Target, the acetolactate synthase small subunit from Pyrobaculum: MWRISAILPKSLDGLGRLVAITRRAKVEVLKMTVTTNDMRTYNVVLEIRGEPDEVNWLVAKLDKLPEILSIEQINIGP

Starting binder, a nanobody: QVQLQESGGGLVQPGGSLRLSCTASESLKKFSAMGWYRQISGKERELVARIYNHKGITDYSDSVKGRFTITRDNTKNTVYLQMNSLKRGDTAVYYCNAQEIKGFDVEQIWGQGTQVTVSS

Predicted complex (target, then binder):
């Protein structure tokens, strides 16, 4: 099981693109949170199940979006 | 525990320049972002400038765009704010800030603040 954390500008359009790309990945989304601490950016956290190759593909696709300010992934076990 | 040490504040005339420094007690790579906020007397703390460590993308408040520049030196664990063309309205306490993502939370780490006073 994996956690993906991303920061993007506070924009529903950007959030929509993140979801659209996530939909294309062959992963199971178990939890998604969207928060803002500064009224300028969203902090988006996904907890997912998927093969490492699919998770790496998802992170790489999201990272290519110019609005993705920060992204990381962490393996959190089964 | 992470600590942020600020320096470079002081008194300057309108049109002058100052450079603020903020040194972290840990590698800057630990943080998702670092930057500067300020508190103008009688107002809430507001973002001035921020740099995101992953891609080096910067974000500035509209009031400082074109006048202030944020940079970082990962080898010195230091973030700088170059403040040019200072105005009386820039008078504030400036706080260094670091953001660390911990699970579903974004933790904020603050420096003690440094006074910048723009006066003739």
């Amino acid at each position: 099981m994996w956690r993906i954390s991303a920061i993007l500008p506070k924009s529903l359009d950007g959030l929509g693109r993140l979801v659209a790309i996530t939909r294309r990945a062959k992963v199971e989304v178990l939890k998604m949170t969207v928060t803002t601490n500064d009224m300028r950016t969203y902090n988006v956290v996904l907890e997912i199940r998927g093969e490492p190759d699919e998770v790496n593909w998802l992170v790489a696709k999201l990272d290519k979006l110019p609005e993705i300010l920060s992204i990381e992934q962490i393996n959190i076990g089964p | 525990q992470v600590q942020l040490q600020e320096s470079g504040g002081g008194l300057v005339q309108p049109g002058g320049s100052l450079r603020l420094s903020c040194t972290a007690s840990e590698s800057l790579k630990k943080f998702s972002a670092m930057g500067w906020y300020r508190q103008i007397s009688g107002k809430e703390r507001e973002l001035v400038a921020r740099i995101y460590n992953h891609k080096g993308i910067t974000d500035y408040s509209d009031s400082v765009k074109g006048r202030f520049t944020i940079t970082r030196d990962n080898t010195k664990n230091t973030v700088y704010l170059q403040m040019n063309s200072l105005k009386r309205g820039d008078t504030a306490v400036y706080y260094c800030n670091a953001q660390e993502i911990k699970g579903f939370d974004v933790e904020q780490i603050w420096g003690q603040g440094t006074q910048v006073t723009v006066s003739s």

The site lay mainly on the target's strands, where Ile7, Val45 and Leu69 sat among polar residues, bordered by a loop bearing Asp38 and Arg40 and a helix bearing Asp63. The nanobody approached chiefly through CDR2 and CDR3. Both chains are numbered sequentially, without an antibody scheme.

All structures and outcomes here were computed, and none was confirmed by experiment. Each variant mutated the nanobody and was compared with the baseline, the best design up to that point.

## Variant 1: positions 54, 99 and 103

With phenylalanine in place of His54, tyrosine in place of Gln99 and leucine in place of Gly103, the variant was predicted to underperform the baseline badly. No reliable complex emerged. Phenylalanine could not reproduce the hydrogen bond from CDR2's His54 to target Asp63, but either enlarged CDR3 residue might also have interfered.

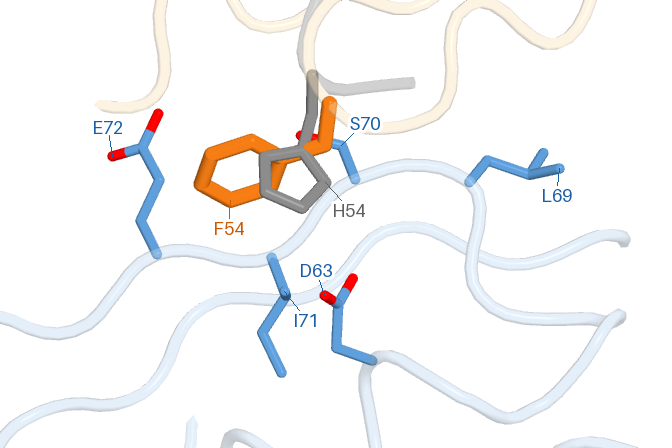
Phenylalanine in place of His54 near target Asp63, Ser70 and Ile71, with the old side chain gray, the new orange and the target's residues blue. In every panel, a dashed line is a polar contact in that particular model; a bond that most other predictions lack is treated as absent in the text.

## Variant 2: positions 59, 103 and 104

Tryptophan in place of Asp59, alanine in place of Gly103 and asparagine in place of Phe104 pushed predicted binding sharply downward. The binder's placement was uncertain. The mutations removed both the acid that paired with target Arg40 and the CDR3 ring that lay across target Lys31, Thr33, Val45 and Glu47; either loss could have mattered.

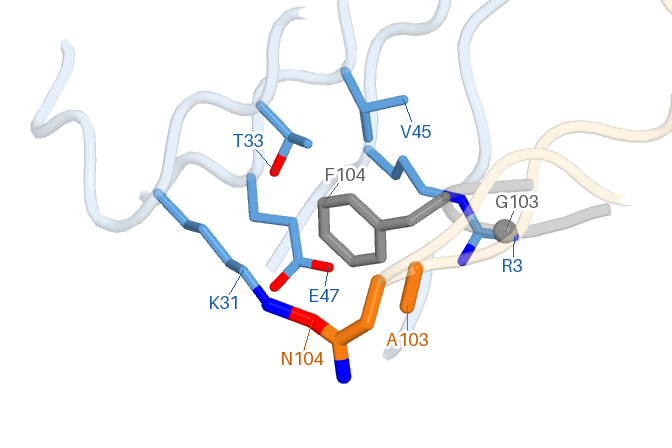
Asparagine in place of Phe104 and alanine in place of Gly103, with target Lys31, Thr33, Val45 and Glu47.

## Variant 3: position 32

Computationally, the binder with threonine in place of Ser32 bound more favorably than the baseline. Both versions of this CDR1 residue only grazed target Ile7 and Ser70, and binder His54 lost its contact with target Ile71, so the contacts did not explain the gain. Thr32, which added a methyl group while keeping the hydroxyl, was carried forward.

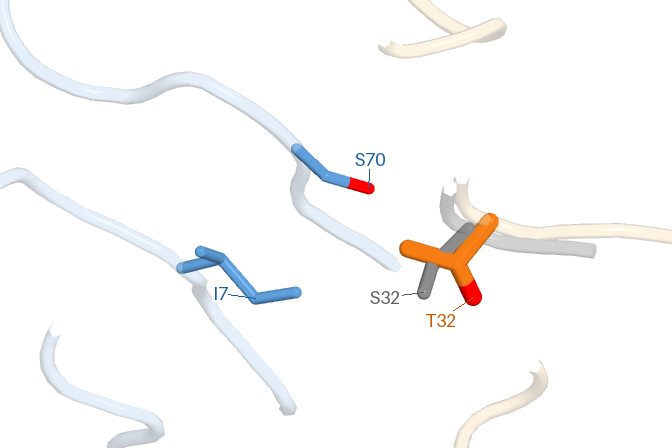
Threonine in place of Ser32, beside target Ile7 and Ser70.

## Variant 4: position 101

Phenylalanine in place of Ile101 enhanced predicted binding. Isoleucine had rested on target Ser5 and Ile7; the ring kept both and reached Ala6, Ser70 and Glu72. The binder's Phe104 also gained a backbone hydrogen bond to target Asn43. A broad, flat side chain in CDR3 apparently covered these strands better than a branched one. Phe101 joined Thr32 in the baseline.

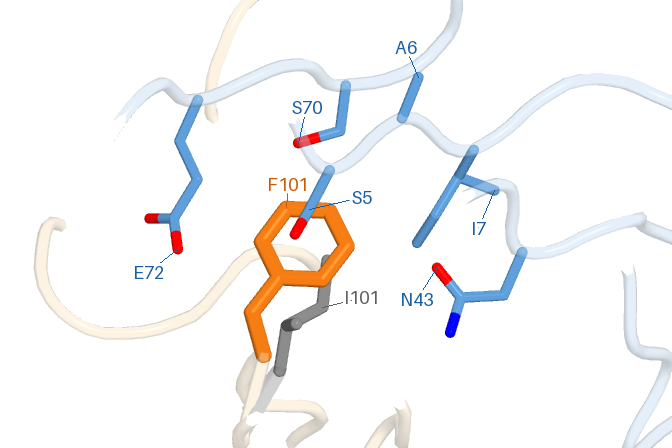
Phenylalanine in place of Ile101, with target Ser5, Ala6, Ile7, Asn43, Ser70 and Glu72.

## Variant 5: positions 54, 55 and 105

Carrying asparagine in place of His54, tryptophan in place of Lys55 and threonine in place of Asp105, the modelled complex appeared less stable than the baseline. Lys55 had formed a salt bridge with target Asp63 and hydrogen bonds to the backbone of Asp63, Leu65 and Ile68. Tryptophan kept only the Leu65 bond and leaned on target Lys64 and Pro66. Binder Asn54 added backbone bonds, while position 105 stayed peripheral. Losing lysine's charged tip was a plausible, though unisolated, cause.

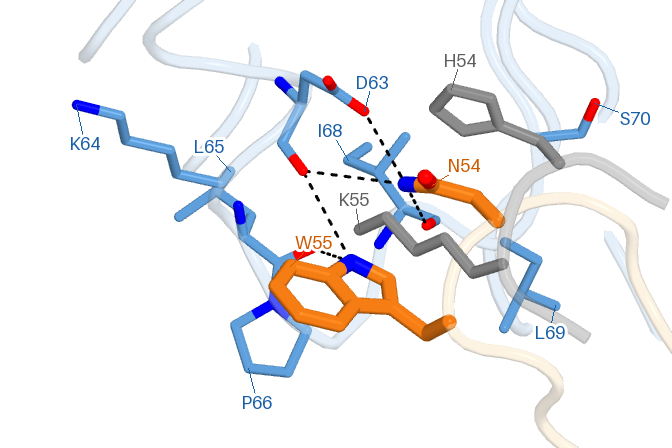
Tryptophan in place of Lys55 and asparagine in place of His54, with target Asp63, Lys64, Leu65, Pro66 and Ile68.

## Variant 6: positions 52, 57 and 104

With tryptophan in place of Tyr52, phenylalanine in place of Ile57 and tyrosine in place of Phe104, the variant roughly matched the baseline in prediction. Both CDR2 positions still covered target Leu69, and the tryptophan added Thr41. Binder Tyr104 hydrogen-bonded to target Glu47 but gave up Lys31 and Asn43, and binder Asp59 lost its salt bridge. Gains and losses may have cancelled, and the mutations were not kept.

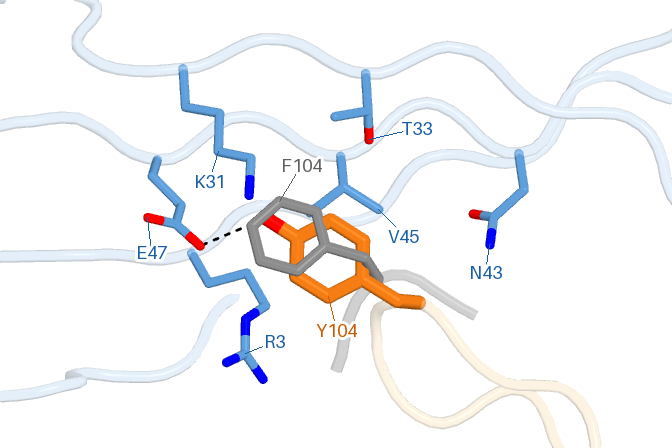
Tyrosine in place of Phe104, with target Lys31, Thr33, Asn43, Val45 and Glu47.

## Variant 7: position 105

Glutamate in place of Asp105 left predicted binding essentially where it was. Either acid merely brushed target Asn43, so the extra methylene seemed to offer little at this edge of CDR3. The baseline stood.

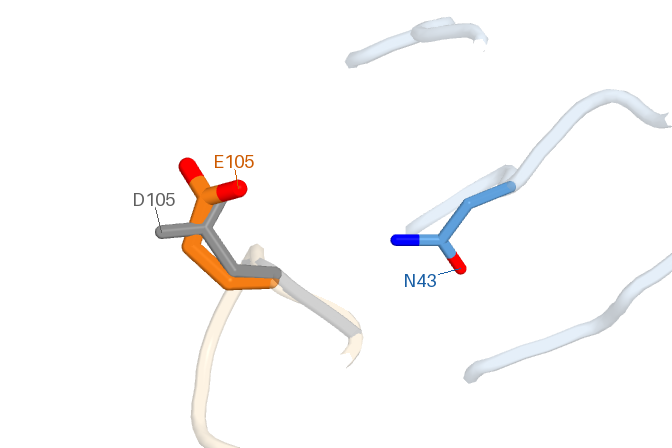
Glutamate in place of Asp105, beside target Asn43.

## Variant 8: position 32

In the calculation, the binder with glutamate in place of Thr32 bound far less favorably than the baseline. By this stage threonine lay against target Ile7 and hydrogen-bonded to Ser70. Glutamate kept a bond to Ser70 but left Ile7 and brought its charge near target Glu72, while binder Phe101 lost touch with Ser70. Repulsion and poorer packing probably both contributed.

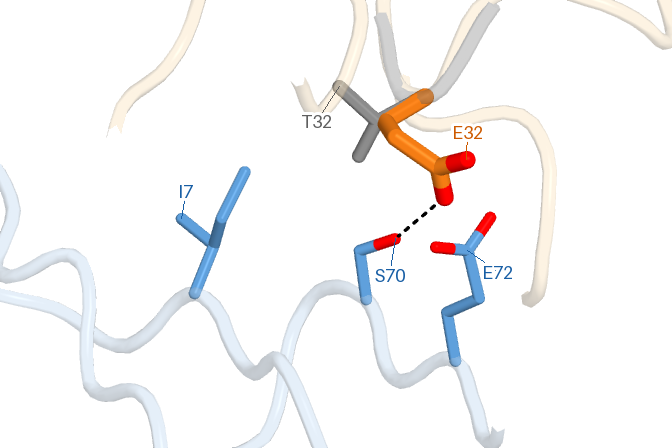
Glutamate in place of Thr32, with target Ile7, Ser70 and Glu72.

## Variant 9: position 52

Alanine in place of Tyr52 greatly diminished predicted binding. Tyrosine had spanned target Ile7 and Leu69, whereas alanine reached only Leu69. Binder Thr32 gained a backbone hydrogen bond to target Ser70, but this apparently could not replace the ring's cover of a hydrophobic patch.

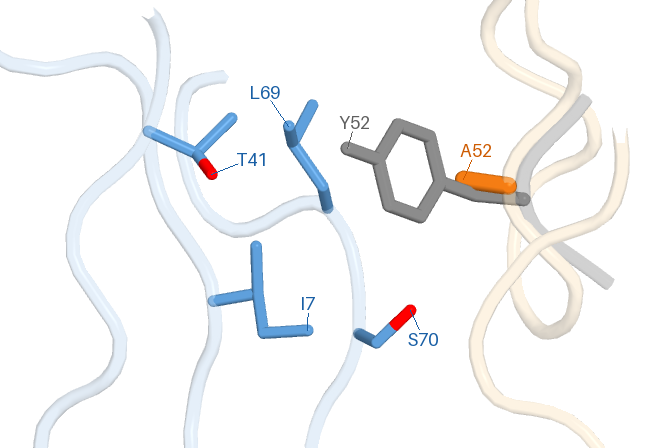
Alanine in place of Tyr52, with target Ile7, Thr41, Leu69 and Ser70.

## Variant 10: positions 32, 50 and 59

Carrying proline in place of Thr32, alanine in place of Arg50 and serine in place of Asp59, the predicted complex looked less stable than the baseline. Proline still met target Ile7 and Ser70, but the salt bridges from binder Arg50 to target Asp38 and from binder Asp59 to target Arg40 vanished. Ala50 and nearby binder residues settled against target Met39 instead, seemingly a poor exchange, although proline's share remained unknown.

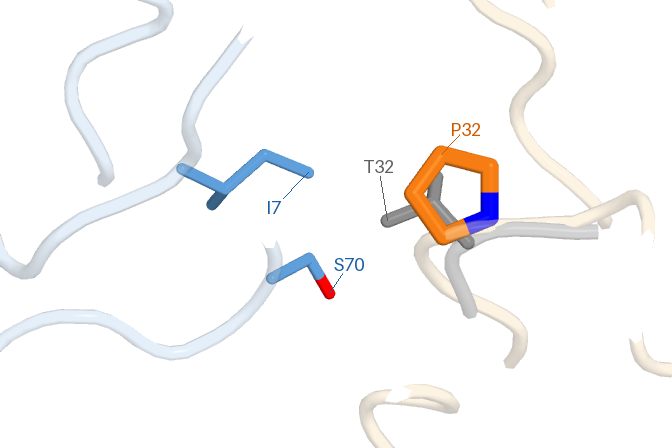
Proline in place of Thr32, beside target Ile7 and Ser70.

## Variant 11: positions 55, 57 and 103

With phenylalanine in place of both Lys55 and Ile57, and tyrosine in place of Gly103, the variant was computed to fall far short of the baseline. Binder Phe55 scarcely reached target Asp63 and made none of lysine's polar bonds. Phe57 stayed on target Leu69, and Tyr103 met target Arg3. Since Phe57 had appeared in a neutral variant, suspicion fell more on the other mutations.

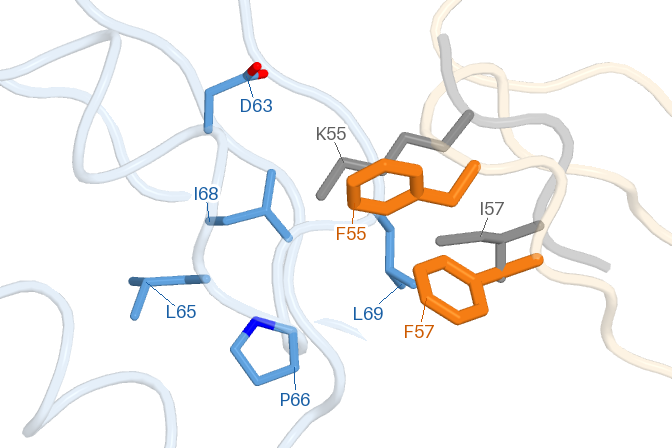
Phenylalanine in place of Lys55 and Ile57, with target Asp63, Leu65, Ile68 and Leu69.

## Variant 12: position 99

Glutamate in place of Gln99 moved predicted binding in neither direction. Glutamine had only skimmed target Ile7, and glutamate made no lasting contact, suggesting that the new charge lay outside the working interface. It was not retained.

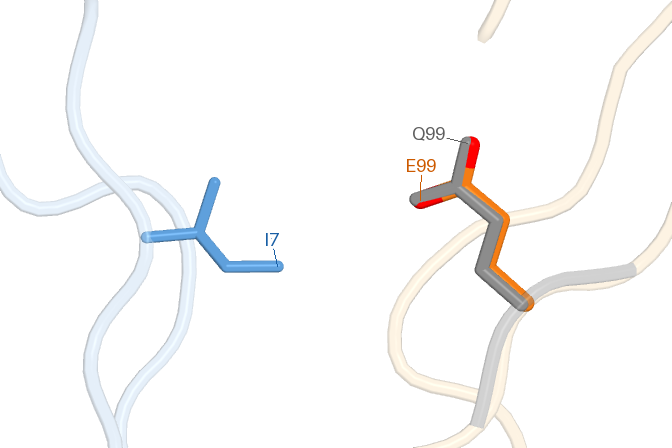
Glutamate in place of Gln99, near target Ile7.

## Variant 13: positions 59, 101 and 104

As modelled, the binder with tyrosine in place of Asp59, tryptophan in place of Phe101 and glutamate in place of Phe104 bound much less favorably than the baseline. No trustworthy arrangement was found. In the earlier geometry, binder Glu104 would have faced target Val45 and the like-charged Glu47, but the missing salt bridge or the larger ring at 101 could also have been responsible.

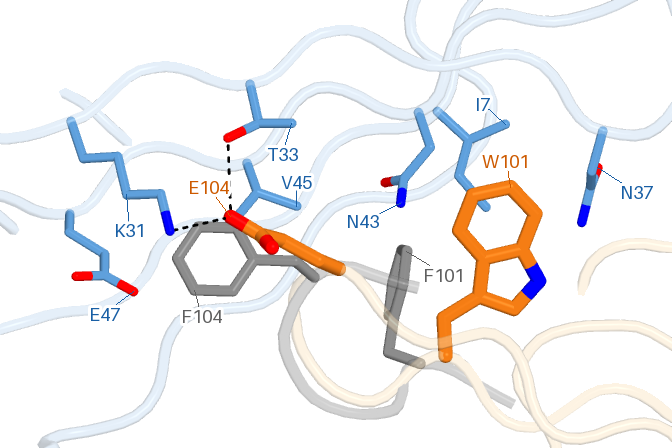
Glutamate in place of Phe104 and tryptophan in place of Phe101, with target Ile7, Lys31, Val45 and Glu47.

## Variant 14: positions 32, 52 and 104

Valine in place of Thr32, serine in place of Tyr52 and asparagine in place of Phe104 severely reduced predicted binding. The complex could not be modelled with confidence. Two rings had been removed, along with a hydroxyl beside target Ser70. Given the result with alanine, shrinking binder position 52 might have sufficed.

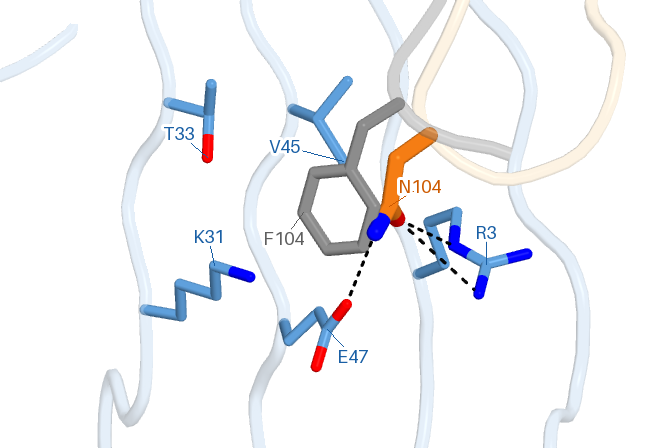
Asparagine in place of Phe104, with target Lys31, Thr33, Val45 and Glu47.

## Variant 15: positions 53, 57 and 105

Carrying threonine in place of Asn53, valine in place of Ile57 and glutamate in place of Asp105, the computed complex appeared more stable than the baseline. Position 53 still had no persistent contact, valine stayed on target Leu69, and Glu105, neutral on its own, skimmed target Asn37 and Asn43. Elsewhere, binder Thr32 gained packing and a backbone hydrogen bond with target Ser70, and binder Phe101 reached target Ile71. The benefit may therefore have been indirect, and no single mutation could be credited. All three entered the baseline.

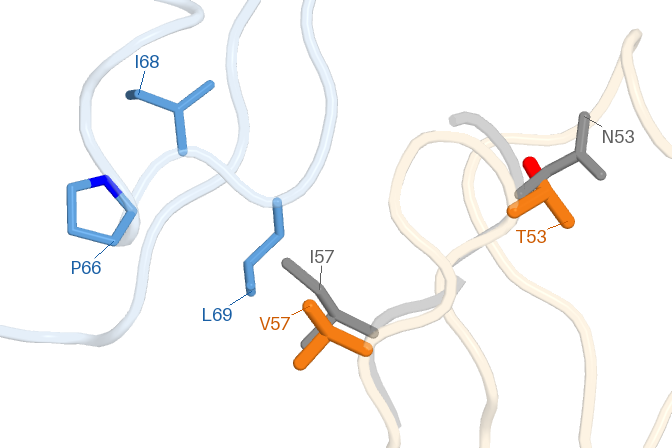
Valine in place of Ile57 and threonine in place of Asn53, with target Pro66, Ile68 and Leu69.

## Variant 16: position 52

With arginine in place of Tyr52, the variant was predicted to trail the baseline by a wide margin. It yielded no dependable structure. Tyrosine had by now rested on target Leu69 alone, and a flexible, charged side chain presumably suited that hydrophobic surface poorly.

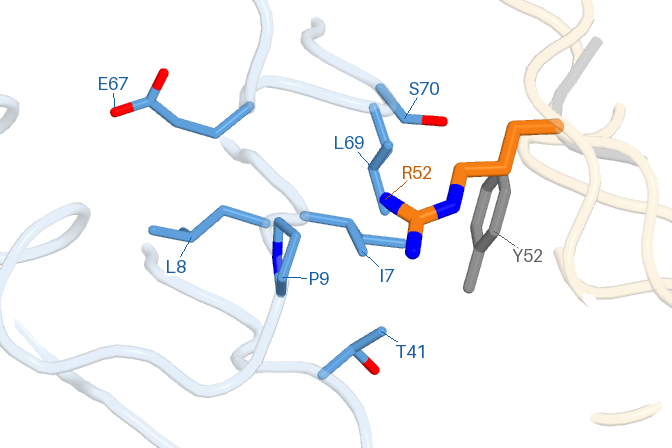
Arginine in place of Tyr52, laid onto the earlier design's pose, with target Ile7, Thr41 and Leu69.

## What the predictions favored

The best design was variant 15, which combined Thr32, Thr53, Val57, Phe101 and Glu105. It had a confidently modelled interface and was predicted to bind far better than the start.

Its sequence: QVQLQESGGGLVQPGGSLRLSCTASESLKKFTAMGWYRQISGKERELVARIYTHKGVTDYSDSVKGRFTITRDNTKNTVYLQMNSLKRGDTAVYYCNAQEFKGFEVEQIWGQGTQVTVSS

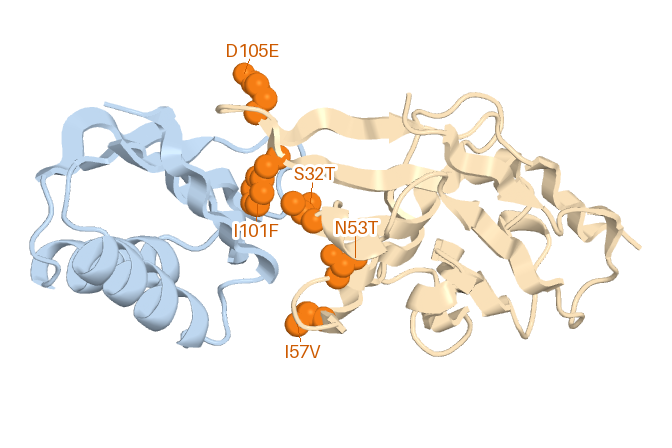
The final complex, with the target pale blue, the binder pale orange and side chains differing from the start as orange spheres.

The predictions favored aromatic cover of the target's strands: binder Tyr52 on target Leu69, Phe101 across target Ile7 and Ser70, and Phe104 over target Thr33 and Val45. Binder position 32 did best with small, uncharged threonine beside target Ser70, and valine sufficed at 57.

Around this core they favored keeping the polar partners: binder His54 and Lys55 at target Asp63, and binder Arg50 and Asp59 at target Asp38 and Arg40. These positions, like 104, were mutated only in combinations, so their individual importance remained an inference.

The clearest things to avoid were an acid at 32, near target Glu72, and a tiny or positively charged residue at 52. With less certainty, the predictions also argued against rings at 55 and against replacing Gly103 or giving up the ring at 104.